# Designing a minibinder against a Halanaerobacter jeridensis helicase

A phenylalanine projects from one of the target's helices, offering a broad aromatic face to a partner. Near it runs a β-strand with backbone groups available for hydrogen bonding. Together they define a site on a helicase from Halanaerobacter jeridensis, approached here with a 90-residue minibinder.

Target sequence, possibly a single domain of the helicase: MLEAKWTKNPVGKSSLVNFNSKVASKSGFTRGLFISDSGYSEEALQTFSDGRKVRIILMTVQELAIIFEREINFKDAIYKKVRTFAERGEFYTNIMDL

Starting binder: DNLTIEVIFEIEEKDGEIIKKVYIDITDDDGNKVKLEIIATDENIIIRVKKKKSSSDSLRDDIIGKLIKLFVELIQDDDKSKKLKIILEQ

Co-folded model of the target and the binder:
Amino acid sequence: MLEAKWTKNPVGKSSLVNFNSKVASKSGFTRGLFISDSGYSEEALQTFSDGRKVRIILMTVQELAIIFEREINFKDAIYKKVRTFAERGEFYTNIMDL
Amino acid sequence: DNLTIEVIFEIEEKDGEIIKKVYIDITDDDGNKVKLEIIATDENIIIRVKKKKSSSDSLRDDIIGKLIKLFVELIQDDDKSKKLKIILEQ
Repeated sequence: MLEAKWTKNPVGKSSLVNFNSKVASKSGFTRGLFISDSGYSEEALQTFSDGRKVRIILMTVQELAIIFEREINFKDAIYKKVRTFAERGEFYTNIMDL
Repeated sequence: DNLTIEVIFEIEEKDGEIIKKVYIDITDDDGNKVKLEIIATDENIIIRVKKKKSSSDSLRDDIIGKLIKLFVELIQDDDKSKKLKIILEQ
């Protein structure tokens, strides 16, 4: 095995749960965005959708770079992210539409 | 090397005024930290920047500027003029 890509650890469940809890401890209108350079473990993504009240959206630094490079509307990108989480049964509309 | 960026969006109402706040916490594997606060009131956009331990500043400064641009555009209404204030903290 000559691959070096295993030297990075994806974001795990505990990091996302901790951040979601921090956001949730504030007002009911508070929302969070977590942006990772190393991506997310499959377990974290599966567990995060376990019917908990989700107040955060997930993104990667690579996605952020694409938004900058292609001049994608950032509000639209966030809306699509919220909609993807909502289709898993846990999330509301984008708070930035207020 | 690896960046983690945590962003918290808050909306407050104080005396009939809607205040939008964005807190951005940027951390790398080496323990370097940058904290950004972007606050939009009726009259102002206030940007506060706080850095701790800078060892690879050029790449981090680039992403800081891009993040500021994105989130200022996100919280700014097209119909309102606002005065920009930037505060650098040590």

Every structure here is predicted, and every verdict on binding is computed from those models rather than measured.

The projecting ring is target Phe68. The binder's helix lies against it and target Phe74, while the binder's first strand pairs with the target's backbone from Arg31 to Asp37. Each mutant is made from, and compared with, the current lead, meaning the best design so far.

## 1. T4G

T4G is predicted to impair binding. Thr4, in the binder's first strand, rests against target Phe34, whereas glycine only grazes target Ile35. Glycine has no side chain and favors strands poorly, so both packing and backbone order may suffer. The starting design remains the current lead.

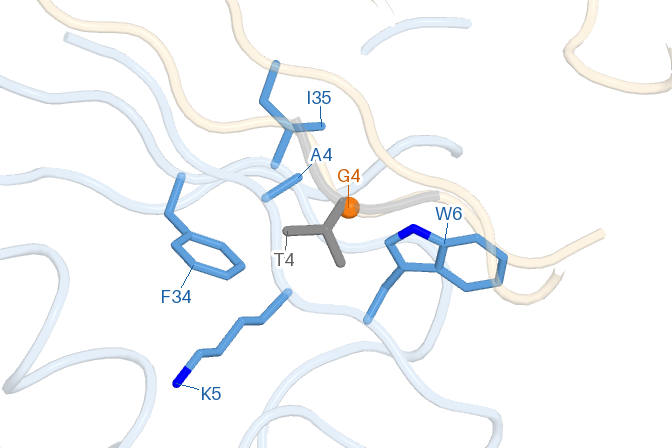
T4G near target Phe34 and Ile35, with the old side chain in gray, the new in orange and target residues in blue. These views use one predicted model apiece and draw its polar contacts as dashes; the text follows the consensus of the predictions, so the two can differ.

## 2. F9Y

F9Y leaves predicted binding about the same. Binder Phe9, further along the strand, makes a backbone hydrogen bond with target Arg31 and lies against target Leu33. Tyrosine keeps the bond, but both it and binder Phe71 lose touch with Leu33. A new salt bridge from binder Asp77 to target Lys75 may compensate. The mutation is not kept.

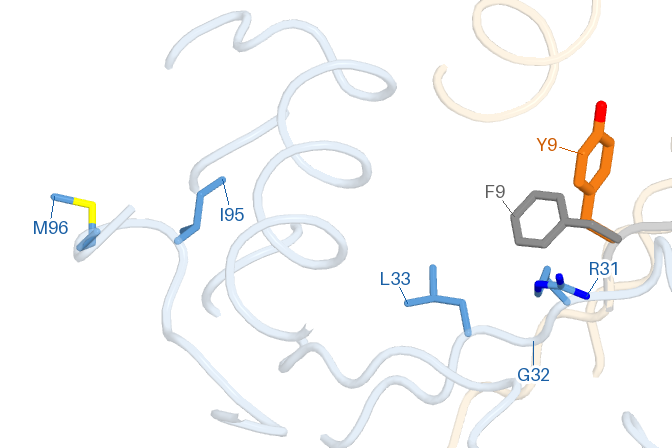
F9Y beside target Arg31, Gly32 and Leu33.

## 3. K66R and L74Q

Together, K66R and L74Q make little difference to the predicted stability of the complex. In the binder's helix, Arg66 leans on target Phe68 as lysine does, consistent with their similarly long, positively charged side chains. Binder Gln74 keeps leucine's contact with target Lys75 but loses target Phe74. Binder Asp78 gains a salt bridge to Lys75, perhaps offsetting the loss. Neither mutation is retained.

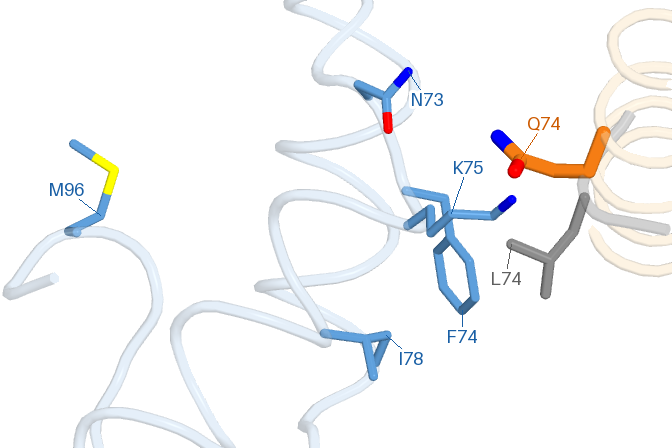
L74Q beside target Phe74 and Lys75.

## 4. V7P and I11F

The mutant carrying V7P and I11F is predicted to destabilize the complex severely. Binder Val7 meets target Leu33 through both side chain and backbone, while binder Ile11 has no consistent partner. The mutant cannot be placed reliably on the target. Proline lacks the amide hydrogen used in strand pairing, making it the likelier cause, although neither mutation is tested alone.

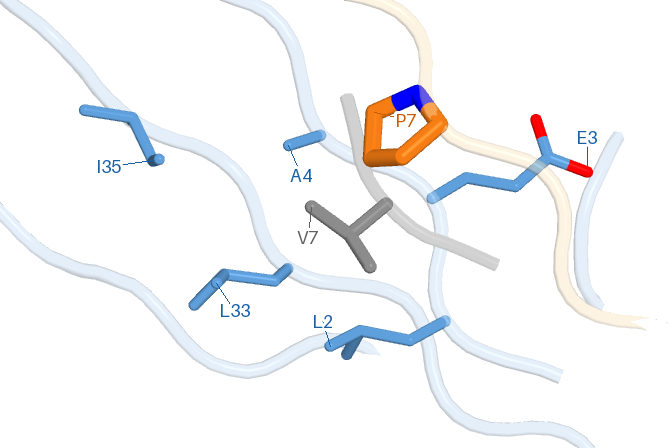
V7P near target Leu33 and Ile35.

## 5. E6D and L74F

E6D with L74F is predicted to impair binding greatly. In the current lead, Glu6 lies across target Phe19 and Phe34 and forms a salt bridge with target Lys22, while binder Leu74 touches target Phe74 and Lys75. Aspartate may be too short, or phenylalanine too bulky, but there is no trustworthy model of this complex to distinguish these explanations.

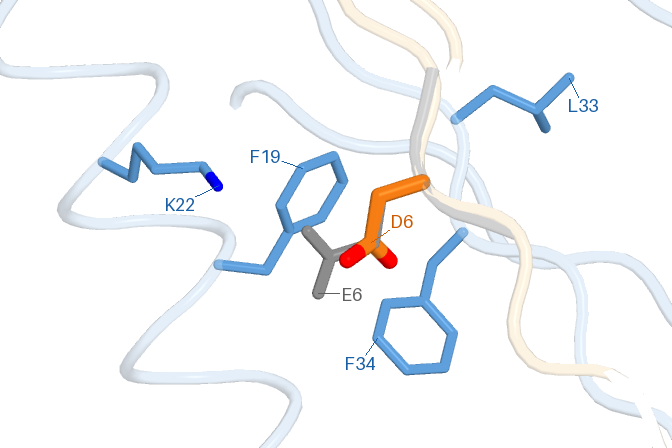
E6D, with the mutant overlaid on the earlier design's pose, near target Phe19, Lys22 and Phe34.

## 6. F9E

F9E is predicted to destabilize the complex. The backbone bond to target Arg31 survives, but contact with target Leu33 goes, and binder Phe71 parts from target Leu33 and Phe74. Tyrosine also gives up Leu33 without a net penalty, so the likelier problem is replacing a ring with a charge in nonpolar surroundings.

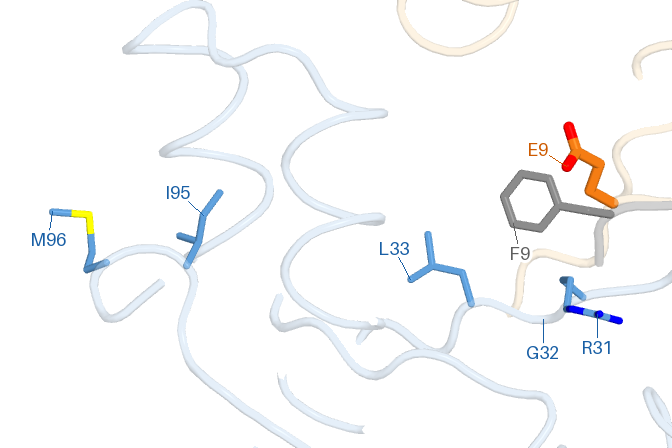
F9E beside target Arg31, Gly32 and Leu33.

## 7. E6F and F9Y

Combining E6F and F9Y is predicted to impair binding sharply, and no dependable arrangement of the two proteins emerges. Because F9Y alone is neutral, suspicion falls on E6F or on the combination. A phenylalanine at binder position 6 might seem suited to target Phe19 and Phe34, but it cannot reproduce glutamate's salt bridge with target Lys22.

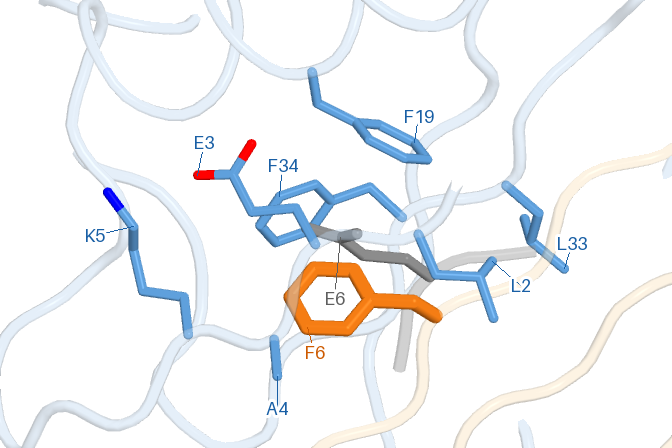
E6F near target Phe19, Leu33 and Phe34.

## 8. L70F and F71S

The helix mutations L70F and F71S are predicted to destabilize the complex. Binder Phe70 retains leucine's contacts with target Phe68 and Phe74 and adds target Leu64 and Ile67. Binder Ser71, however, loses the old ring's hold on target Leu33 and Phe74. Extra packing at one position may not repay a gap at the next. The starting design is still the current lead.

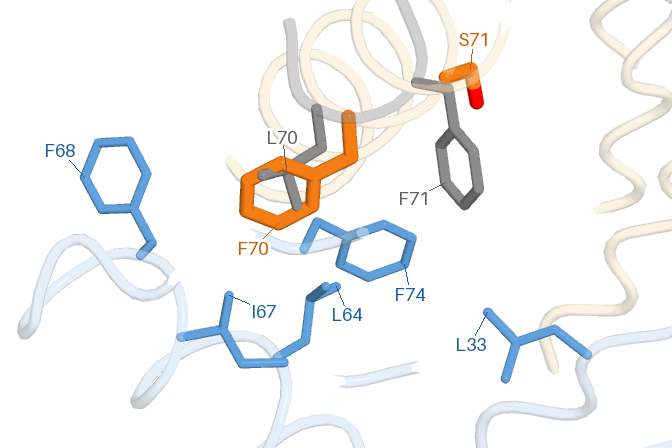
L70F and F71S among target Leu33, Leu64, Ile67, Phe68 and Phe74.

## 9. L3I and L70N

L3I with L70N is predicted to improve binding. Binder Ile3 preserves the hydrogen bonding to target Asp37 and newly reaches target Val61. Binder Asn70, though polar, still lies against target Phe68 and Phe74. Some contacts fade elsewhere, including binder Leu74 with target Lys75. Isoleucine's β-branched shape suits a strand and may explain the gain, but the mutations are not separated. Both enter the current lead.

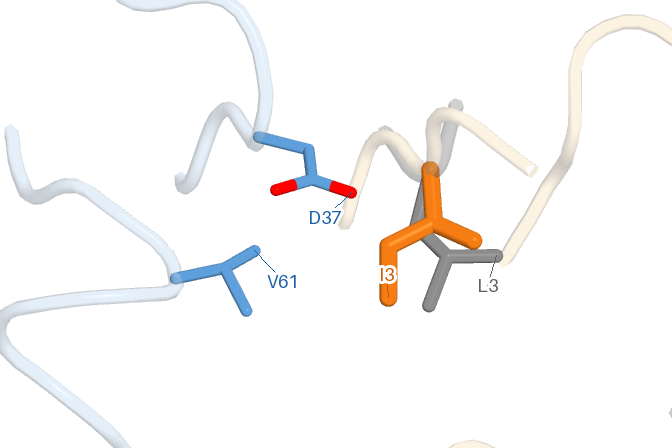
L3I beside target Asp37 and Val61.

## 10. I3V and D29S

The pair I3V and D29S is predicted to impair binding. Binder Val3 keeps its backbone pairing with target Asp37 but loses the additional hydrogen bond to that residue and the contact with target Val61. In a binder loop, Ser29 gives up aspartate's faint contact with target Lys8. Valine is plausibly too short, though D29S may contribute.

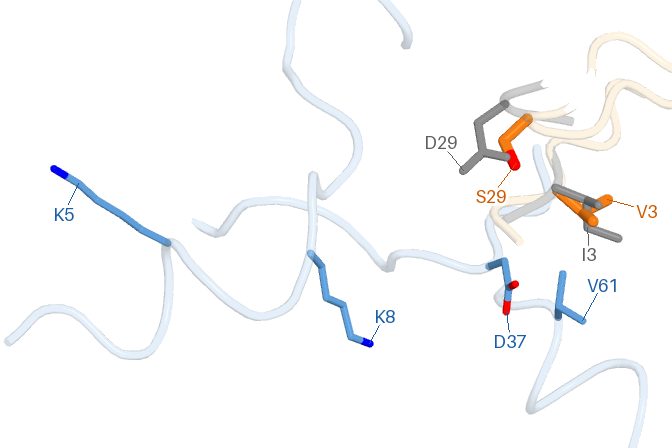
I3V and D29S with target Lys8, Asp37 and Val61.

## 11. I3H and E6A

I3H plus E6A is predicted to destabilize the complex greatly, leaving the binder's position uncertain. Histidine puts a polar ring where binder Ile3 meets target Val61, and alanine removes most of the side chain that covers target Phe19 and Phe34. Every mutant that replaces binder Glu6 fares very poorly, although each also carries another mutation.

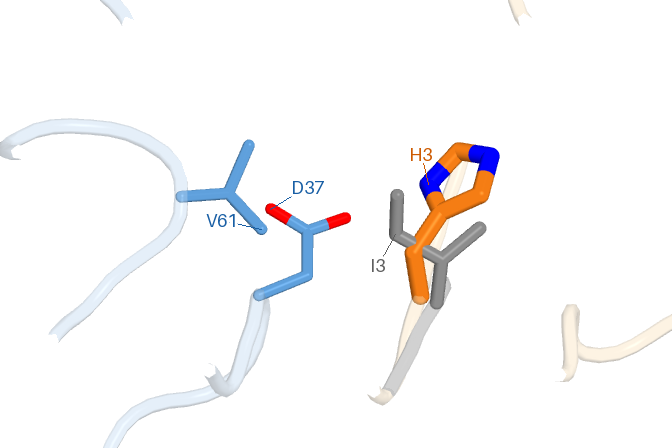
I3H beside target Asp37 and Val61.

## 12. S54K and G65E

S54K and G65E together are predicted to stabilize the complex. Neither binder position, 54 in a loop or 65 in the helix, touches the target consistently before or after. Yet binder Ile63, Leu67 and Leu74 gain contacts with target Ala65, Phe74 and Lys75, respectively. Replacing a flexible glycine may steady the helix, though the lysine's share is unknown. Both mutations are carried forward.

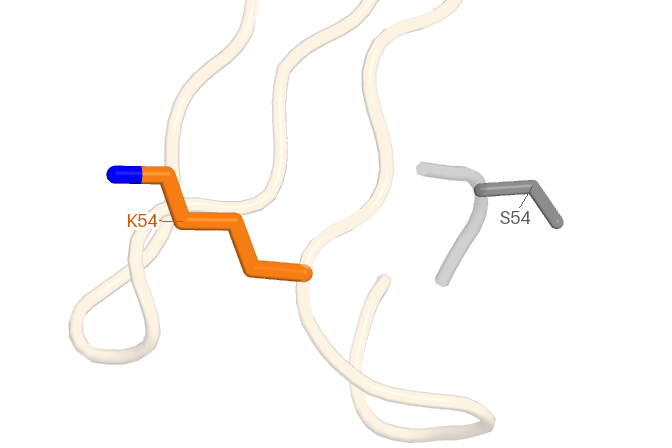
S54K, with the old binder overlaid on the new pose and no target residue near enough to draw.

## 13. K66M

K66M is predicted to impair binding. Binder Lys66 rests on target Phe68, and methionine extends that contact to target Leu64 and Ala65. Meanwhile, target Asp37 loses its salt bridge with binder Arg60 and its contact with binder Asn2, and binder Ile63 leaves target Ala65. The local hydrophobic gain may come at the cost of the wider fit. The current lead keeps Lys66.

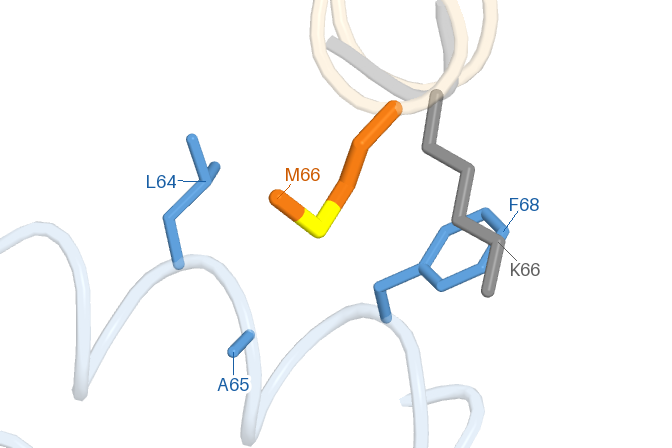
K66M beside target Leu64, Ala65 and Phe68.

## 14. D1S

D1S is predicted to improve binding. The binder's first residue only brushes target Asp37, whether aspartate or serine, so the contacts do not explain the result. Removing a negative charge near Asp37 might ease repulsion. Ser1 joins the current lead.

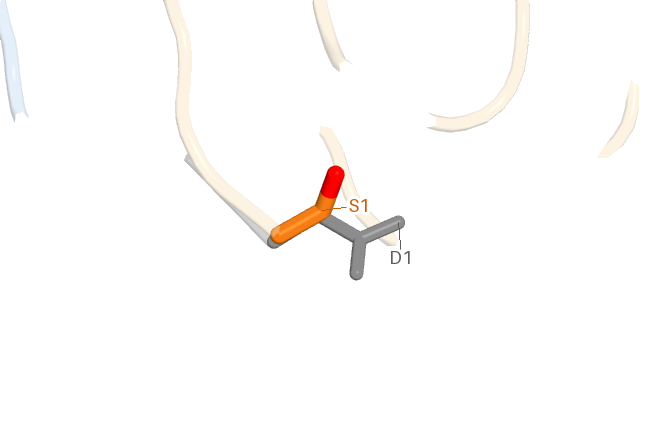
D1S, with no target residue close enough to be shown.

## 15. K66M and E73Q

K66M combined with E73Q is predicted to destabilize the complex. Binder helix position 73 has no lasting target contact in either form. Binder Met66 again spreads over target Leu64, Ala65 and Phe68, while binder Asn2 and Arg60 lose target Asp37 and binder Ile3 loses target Val61. The resemblance to K66M alone points to methionine as the cause.

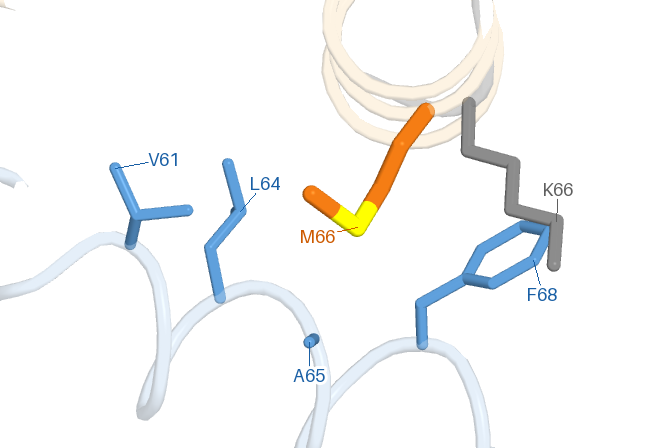
K66M with target Val61, Leu64, Ala65 and Phe68.

## 16. L36I and K66M

Pairing L36I with K66M is predicted to impair binding. Position 36, in the binder's third strand, does not engage the target steadily before or after. Binder Met66 makes the same broader contacts, and binder Asn2 and Arg60 again release target Asp37. Binder Asn70 also leaves target Phe68. A salt bridge gained between binder Glu10 and target Lys26 appears insufficient to compensate.

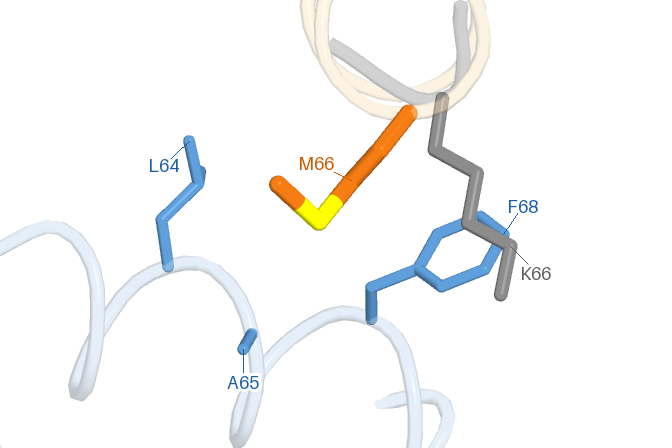
K66M near target Leu64, Ala65 and Phe68.

## 17. S1H and I8L

S1H with I8L is predicted to destabilize the complex. Binder His1, like serine, only skims target Asp37. Binder Ile8 fits against target Phe19, Lys22, Val23 and Lys26, whereas leucine loses the lysines. The salt bridge from binder Arg60 to Asp37 also disappears. Side-chain branching at position 8 may matter, though its effect is not isolated. Neither mutation is kept.

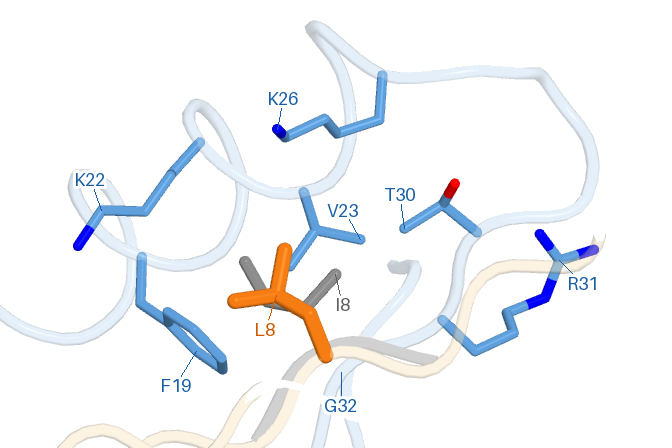
I8L among target Phe19, Lys22, Val23 and Lys26.

## What this target wants from a binder

The best design overall is mutant 14, which carries D1S, L3I, S54K, G65E and L70N. It is predicted to bind far better than the starting design, with a confidently modelled interface.

Final binder: SNITIEVIFEIEEKDGEIIKKVYIDITDDDGNKVKLEIIATDENIIIRVKKKKKSSDSLRDDIIEKLIKNFVELIQDDDKSKKLKIILEQ

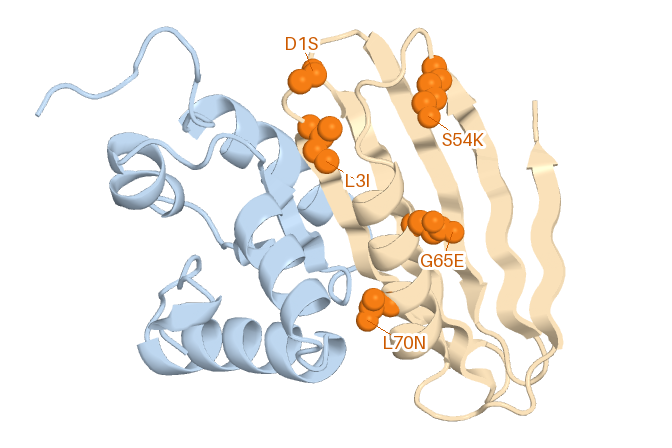
The whole final complex, with the target in pale blue, the binder in pale orange and side chains that differ from the start as orange spheres.

The predictions favor a regular binder strand whose positions 3, 5, 7 and 9 pair with target Asp37, Ile35, Leu33 and Arg31. Along it, they favor β-branched side chains: Ile3 reaching target Val61, Thr4 on target Phe34, Ile5 and Val7 against their pairing partners, and Ile8 beside target Phe19 and Val23. Binder Glu6 supplies both reach and a charge to match target Lys22, and position 9 accepts phenylalanine or tyrosine.

On the binder's helix, the predictions favor hydrophobic Ile63, Leu67, Phe71 and Leu74 over the patch around target Phe68 and Phe74. Position 66 appears to prefer lysine or arginine, while asparagine at 70 and glutamine at 74 are tolerated in the combinations tried. At the edges, binder Arg60 and Asp77 form salt bridges with target Asp37 and Lys75, and serine is preferred to aspartate at position 1.

The predictions disfavor glycine at binder position 4, glutamate at 9 and methionine at 66. Paired mutations also suggest avoiding proline in the pairing strand, replacement of Glu6, and smaller side chains at 3 or 71. Above all, they favor preserving the fit of strand and helix together over adding hydrophobic contact at any single position.